The target is a histidine phosphatase family protein from Cytobacillus.

Target sequence: MSLTVFITRHGQTEWNIEKRMQGRLNSPLTDKGKQDALKLGQRLAQTKFTKVFSSPSGRALETAQIITNGEAIVKDERLMEIMLGEWQGKTEEEIWENDPLLFAQYWQHPNEYDNPYGESFQNVIDRLRAFLAELTLTSGNVLVVTHGVALRAIYSICRMLPVHQFWNGAPDIEGTSLTILTYESQRFQIVKEACTAHCQ

Starting nanobody, numbered sequentially along its chain: QVQLVESGGGLVQAGGSLRLSCAASGSPLFPINSGWYRQAPGKQRELVATIDSDDETNYADSVKGRFTISRDNAKNTVYLQMNSLKPEDTAVYYCRHDLISLSGKKDYWGQGTQVTVSS

Backbone model:
Amino acid sequence: MSLTVFITRHGQTEWNIEKRMQGRLNSPLTDKGKQDALKLGQRLAQTKFTKVFSSPSGRALETAQIITNGEAIVKDERLMEIMLGEWQGKTEEEIWENDPLLFAQYWQHPNEYDNPYGESFQNVIDRLRAFLAELTLTSGNVLVVTHGVALRAIYSICRMLPVHQFWNGAPDIEGTSLTILTYESQRFQIVKEACTAHCQ
Amino acid sequence: QVQLVESGGGLVQAGGSLRLSCAASGSPLFPINSGWYRQAPGKQRELVATIDSDDETNYADSVKGRFTISRDNAKNTVYLQMNSLKPEDTAVYYCRHDLISLSGKKDYWGQGTQVTVSS
């Protein structure tokens, strides 16, 4: 029994353009975000999915709906983006002006980042590990639609990286980029990394 | 727009020292890896030294014990202290930052600074 996991990040949103952190808040997909999701759906048109999972966030759910054109979607809270507390809805500039030391930790020392109103990177890794473990009970092709930090957590898990290497564990993860895992010999293997060929 | 500016190069006699600086300008930046590379005429660009966000360093064998990389995150500046210089160290020295932001990871290179070591 084989398992293949097709994973993507939601399409571009208005807050992505504004350089505004979203976390558990939501903003609409841009026209480009919707178009890229449609192109990913076309790329995957010949793939039959046993299950489709999505973060319940509006941007991820809309991306999944566009990719699958009406297939049933299982919402899973473990696929949500990192909770960022008071940073949610603020731009990078606003966060830097008000909270420079914690913001530097977020990027440069993820193992030391401690936002009391949000999640740690370890919290995200732990819930994504639980999700992947449950997926191993499934066979066939699975589609997963999630977020940037959540997908980086999956890379960290697959590559067995320590938390301080969180930002070094994956290529840039663009909206609708395609990552593919296979589960063999009791391990997930990354066989395609954040491919954007359909966005051309 | 992010720009990297090297300084501190020049002409020096063998056995002397130079300190290179590379300052990044623009919005607040978060280097997750920084380094110095060099290229002599007719040769490929080669790694000299790197430093990551945890201050872990790596050096080319040809410069170990003579060169020291360091950084000042508050100034977005990386330094290369070059001691006991040899004519073989003559090259254009380039700094590189691997920066991270909501826009992703991006590699930036400076324009280079000439180091000439005379015998």

All structures and binding outcomes here are computed predictions, and none comes from an experiment.

What happens when the binder's CDR3 is mutated from leucine 102 to isoleucine? Predicted binding is essentially unchanged, so the starting design remains the parent. Both isomers lie against the target's Lys19, Met21 and Glu92. Ile102 adds Arg20 but gives up Trp107 and a backbone hydrogen bond to Glu92, while the binder's Ile32 settles against the target's Trp167. These gains and losses may cancel.

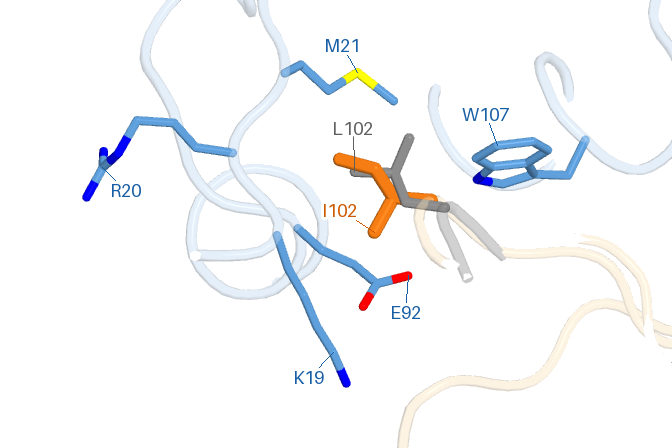
Leucine 102 to isoleucine, with the old side chain gray, the new one orange, and the target's Lys19, Arg20, Met21, Glu92 and Trp107 blue. These views use one predicted model apiece and draw its polar contacts as dashes; only those that persist from model to model count as bonds in the text.

How does the binder fare with proline 31 to alanine in CDR1 together with leucine 102 to isoleucine? The modelled interface improves, and this mutant becomes the parent. Ala31 retains proline's backbone hydrogen bond to the target's Gln108. Ile102 again trades Trp107 for Arg20, now keeping its bond to Glu92, while the binder's Lys105 loses a backbone bond to the target's Asp172. Since Ile102 alone is neutral, the gain probably comes from Ala31 or the pairing, though the contacts do not show how.

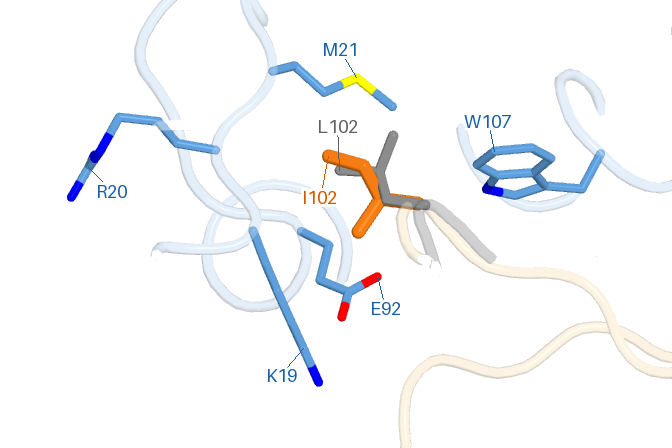
Leucine 102 to isoleucine, beside the target's Lys19, Arg20, Met21, Glu92 and Trp107.

What is the effect of aspartate 54 to leucine in CDR2, combined with isoleucine 100 to phenylalanine in CDR3? The pair is predicted to impair binding severely, and no reliable complex emerges. In the parent, Asp54 hydrogen-bonds to the target's His164, and Ile100 rests against its Trp107 and Trp167. Leucine cannot make that bond and phenylalanine may crowd the tryptophans, but either mutation could be responsible.

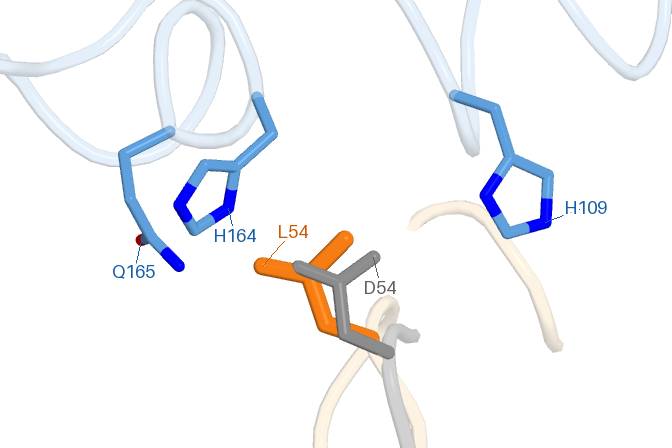
Aspartate 54 to leucine, with the mutant laid onto the parent's pose near the target's His109, His164 and Gln165.

Suppose the binder takes phenylalanine 30 to aspartate and serine 101 to threonine: what follows? Predicted binding is greatly reduced, and the mutant cannot be placed with confidence. Phe30 in CDR1 sits among the target's Trp96, Phe103, Ala104, Trp107 and Gln108, a largely nonpolar patch where burying a charge should be costly. Ser101 in CDR3 only grazes the target's Glu92 and Trp107, although its mutation may also contribute.

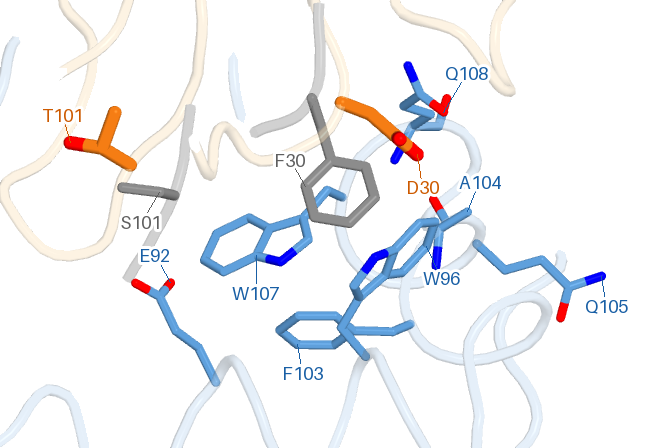
Phenylalanine 30 to aspartate and serine 101 to threonine, laid onto the parent's pose by the target's Glu92, Trp96, Phe103, Ala104, Gln105, Trp107 and Gln108.

How do two CDR1 mutations, proline 28 to isoleucine and asparagine 33 to threonine, affect the design? They are strongly disfavored by the calculation. Pro28 touches the target's Glu92, Trp96 and Phe103, whereas Ile28 reaches only Trp96. Thr33 preserves asparagine's hydrogen bond to the target's Asn168, and the binder's Lys105 regains its backbone bond to Asp172. Reduced packing or a less rigid loop could explain the drop, but neither mutation is tested alone.

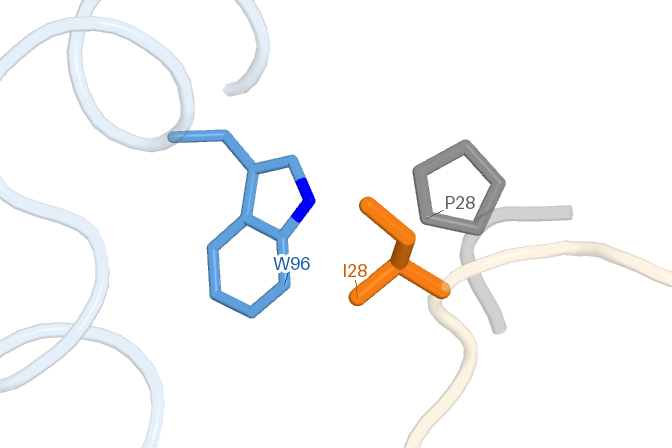
Proline 28 to isoleucine beside the target's Trp96, with the parent laid onto the mutant's pose.

What comes of phenylalanine 30 to proline with aspartate 52 to leucine? The modelled interface deteriorates sharply, leaving no dependable binding geometry. Proline lacks the broad ring that Phe30 presents to the target's Trp96, Phe103 and Trp107, and it constrains the backbone. Asp52 in CDR2 merely brushes the target's Gln165, which makes position 30 the likelier cause without proving it.

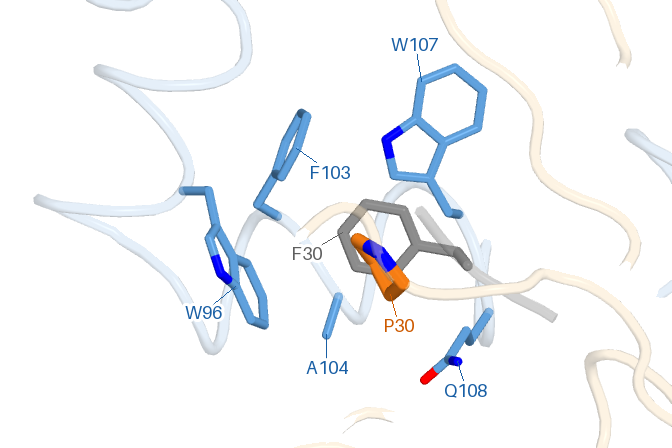
Phenylalanine 30 to proline, among the target's Trp96, Phe103, Ala104, Trp107 and Gln108.

What does glycine 104 to lysine do in CDR3? It is predicted to diminish binding. Like glycine, Lys104 only skims the target's Asp172, forming no salt bridge despite the opposite charge. The binder's Lys105 recovers its backbone bond to Asp172, so the contacts do not explain the decline. The loop may depend on glycine's flexibility.

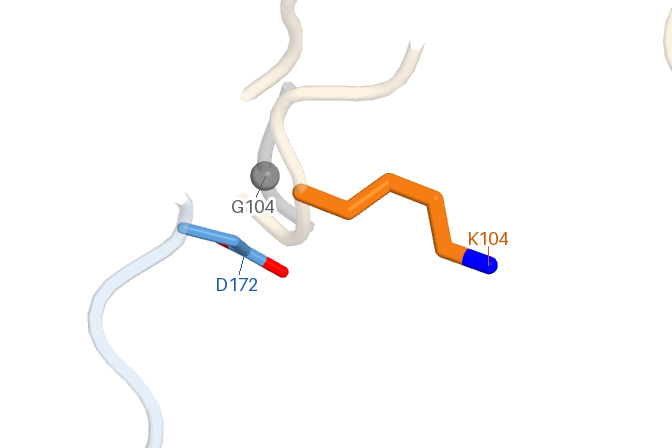
Glycine 104 to lysine, next to the target's Asp172.

How does the calculation treat aspartate 54 to glutamate alongside glycine 104 to leucine? Predicted binding is reduced. The longer Glu54 hydrogen-bonds to the target's His109 instead of His164, against which it now rests. Leu104 makes only glancing contact with the target's Asp172. Because replacing Gly104 is unfavorable by itself in the previous mutant, glutamate need not be the cause.

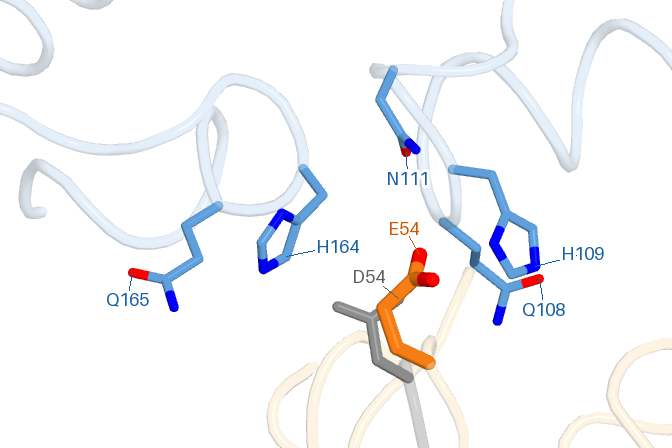
Aspartate 54 to glutamate, near the target's Gln108, His109, Asn111, His164 and Gln165.

What happens with serine 53 to tyrosine in CDR2? This mutation is predicted to impair binding heavily, with no credible complex. Ser53 fits against the target's Gln108 and hydrogen-bonds to its backbone. A hydroxyl so near the main chain suggests a close approach that leaves little room for a large side chain.

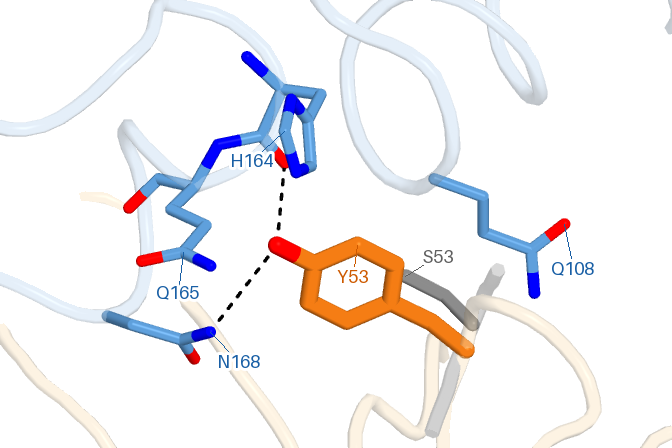
Serine 53 to tyrosine, by the target's Gln108, His164, Gln165 and Asn168.

And what about isoleucine 32 to valine with serine 53 to leucine? The calculation strongly disfavors the mutant and finds no trustworthy placement for it. Ile32 in CDR1 lightly touches the target's Trp107, Trp167 and Asn168. Leu53 adds bulk and removes the hydroxyl that bonds to the target's Gln108, consistent with the tyrosine result, although Val32 may share the blame.

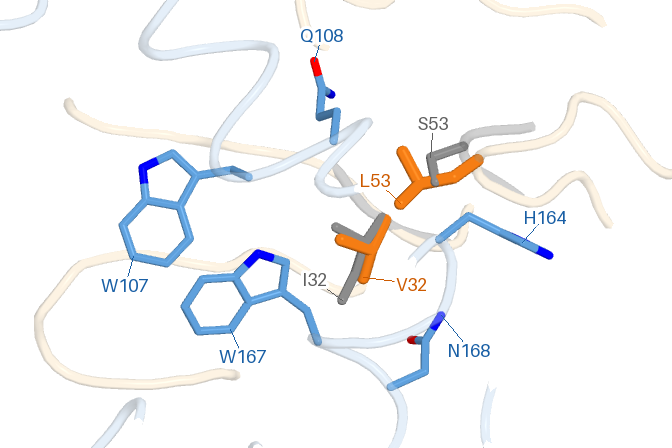
Serine 53 to leucine and isoleucine 32 to valine, laid onto the parent's pose near the target's Trp107, Gln108, His164, Trp167 and Asn168.

How does the binder respond to phenylalanine 30 to valine plus lysine 105 to tyrosine? Predicted binding falls steeply, and the bound arrangement becomes uncertain. Valine is nonpolar but probably too short to span the target's aromatic patch around Trp96, Phe103 and Trp107. In CDR3, the mutant also removes the lysine that hydrogen-bonds to the backbone of the target's Trp167. The two effects cannot be separated.

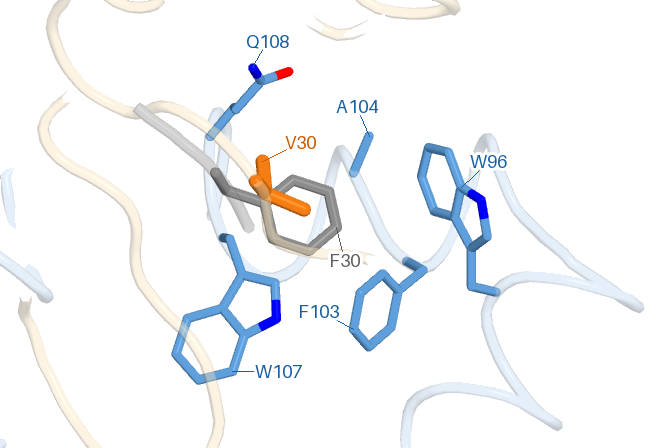
Phenylalanine 30 to valine, among the target's Trp96, Phe103, Ala104, Trp107 and Gln108.

What is the result of aspartate 54 to tyrosine? It is predicted to boost binding, and the mutant becomes the parent. Where Asp54 hydrogen-bonds to the target's His164, Tyr54 lies against His109, Asn111 and His164 and bonds to Asn111. A ring with a polar tip seems well suited to these flat, polar side chains. Elsewhere, the binder's framework Asn73 gains a hydrogen bond to the target's Gln108 and Lys105 regains its backbone bond to Asp172, while Asn33 loses its bond to Asn168.

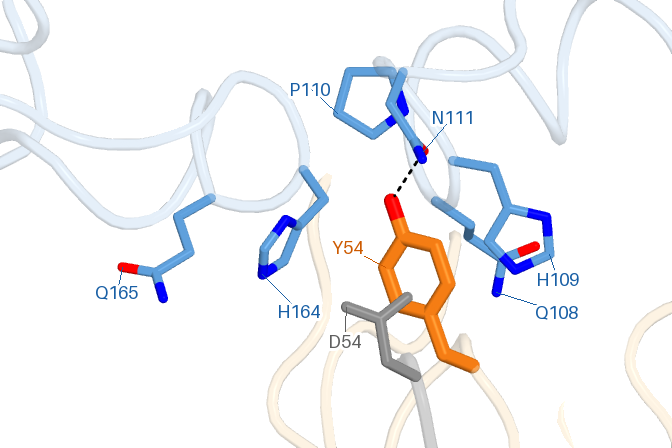
Aspartate 54 to tyrosine, beside the target's Gln108, His109, Pro110, Asn111, His164 and Gln165.

What follows from phenylalanine 30 to tryptophan with lysine 105 to tyrosine? The modelled interface deteriorates badly, and no convincing complex forms. Tryptophan keeps an aromatic ring but may be too large for the space Phe30 fills by the target's Trp96, Phe103 and Trp107. In this parent, Lys105 bonds through its backbone to the target's Asp172. Tyr105 also appears in the Val30 mutant, so it could account for both declines.

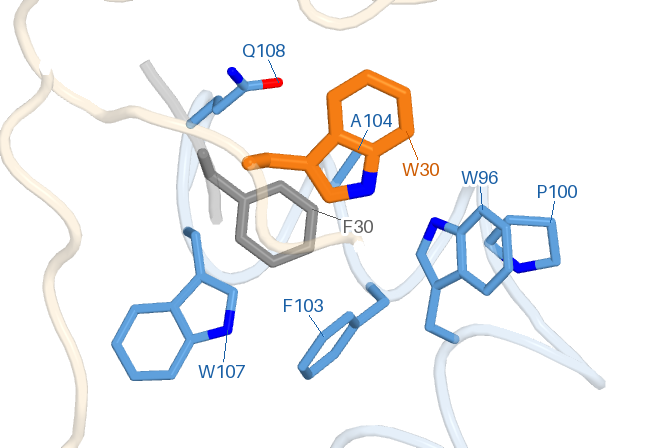
Phenylalanine 30 to tryptophan, among the target's Trp96, Pro100, Phe103, Ala104, Trp107 and Gln108.

How does the design fare with leucine 29 to arginine in CDR1 and aspartate 107 to alanine in CDR3? Predicted binding is improved, and both mutations pass into the new parent. Leu29 has no persistent target contact, but Arg29 forms a salt bridge with the target's Glu93 and leans on Trp96, as suits a long, positively charged side chain. The binder's Ser27 also bonds to Glu93, while Pro28 leaves Glu92 and Trp96. Binder position 107 makes no lasting contact before or after, so arginine is the more plausible source of the gain, though it is not tested alone.

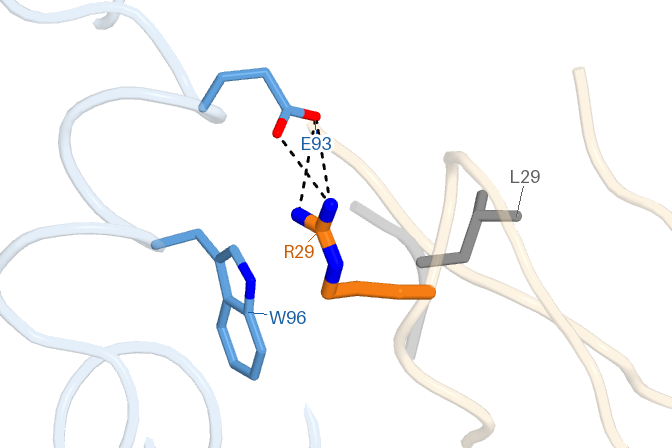
Leucine 29 to arginine, next to the target's Glu93 and Trp96.

What is the effect of tyrosine 54 to asparagine with serine 101 to phenylalanine? The pair is predicted to diminish binding drastically, leaving the complex poorly defined. Asparagine lacks the ring that Tyr54 sets against the target's His109, Asn111 and His164. Phe101 puts bulk where serine only grazes the target's Glu92 and Trp107. Either could be damaging.

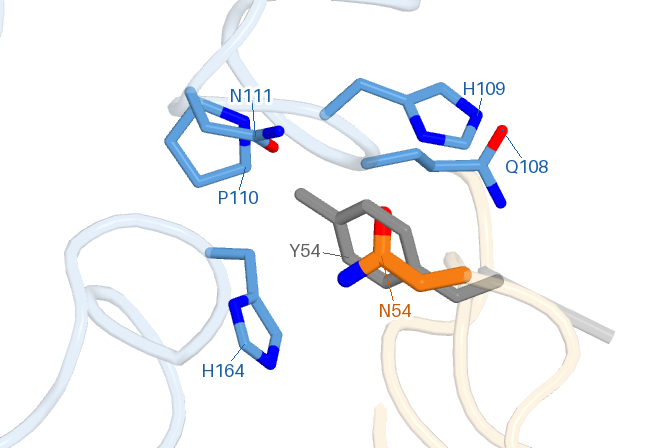
Tyrosine 54 to asparagine, near the target's Gln108, His109, Pro110, Asn111 and His164.

What does serine 101 to glutamate do? It is strongly disfavored by the calculation, which yields no reliable complex. Ser101 has only faint contact with the target's Glu92 and Trp107, and glutamate might be repelled by the former. Mutants carrying threonine or phenylalanine here also fare poorly, albeit with other mutations, so limited space or loop shape may be the common cause.

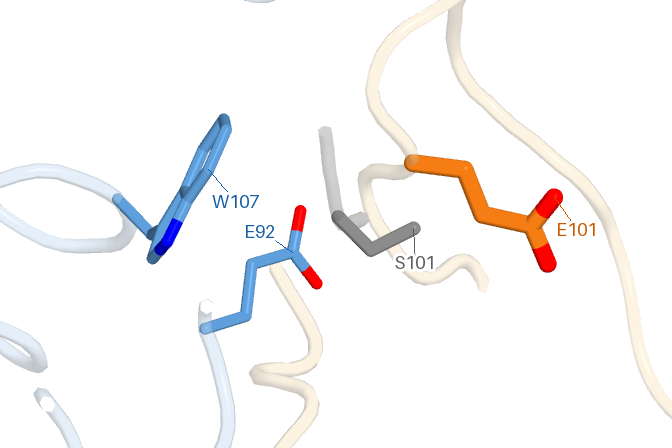
Serine 101 to glutamate, beside the target's Glu92 and Trp107.

The best design overall carries leucine 29 to arginine, proline 31 to alanine, aspartate 54 to tyrosine, leucine 102 to isoleucine and aspartate 107 to alanine. It is predicted to bind far better than the starting nanobody, with a confidently modelled interface.

Its sequence is: QVQLVESGGGLVQAGGSLRLSCAASGSPRFAINSGWYRQAPGKQRELVATIDSYDETNYADSVKGRFTISRDNAKNTVYLQMNSLKPEDTAVYYCRHDLISISGKKAYWGQGTQVTVSS

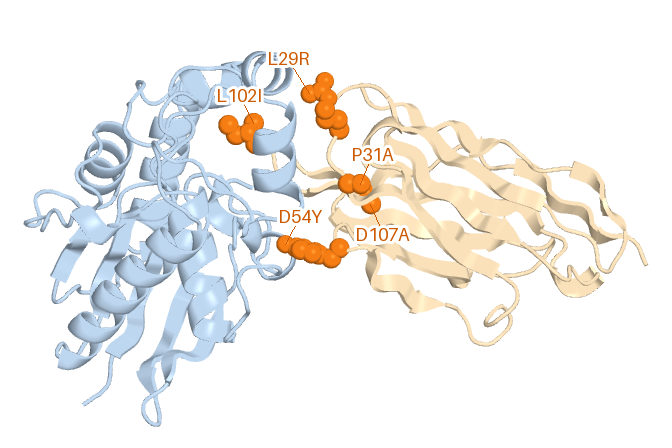
The whole final complex, with the target pale blue, the binder pale orange and the side chains that differ from the start as orange spheres.

Against this target, the predictions favor a binder with nonpolar side chains on the aromatic surface and polar partners around it. In CDR1, that means Phe30 on the target's Trp96, Phe103 and Trp107, Arg29 and Ser27 facing Glu93, and Ala31 bonding through its backbone to Gln108. In CDR2, they favor a small hydroxyl-bearing residue at 53, against the target's Gln108, and tyrosine at 54, against His109, Asn111 and His164. In CDR3, the favored design has Ile100 on the target's Trp107 and Trp167, a branched nonpolar residue at 102 by Lys19, Met21 and Glu92, and the backbone of Lys105 at Asp172.

The clearest mutations to avoid in the binder are tyrosine at 53, glutamate at 101 and lysine at 104, each disfavored on its own, so even a small residue with little contact can matter. Replacing Pro28, Phe30, Ile100 or Lys105 is also disfavored by the calculation, though that evidence comes only from double mutants.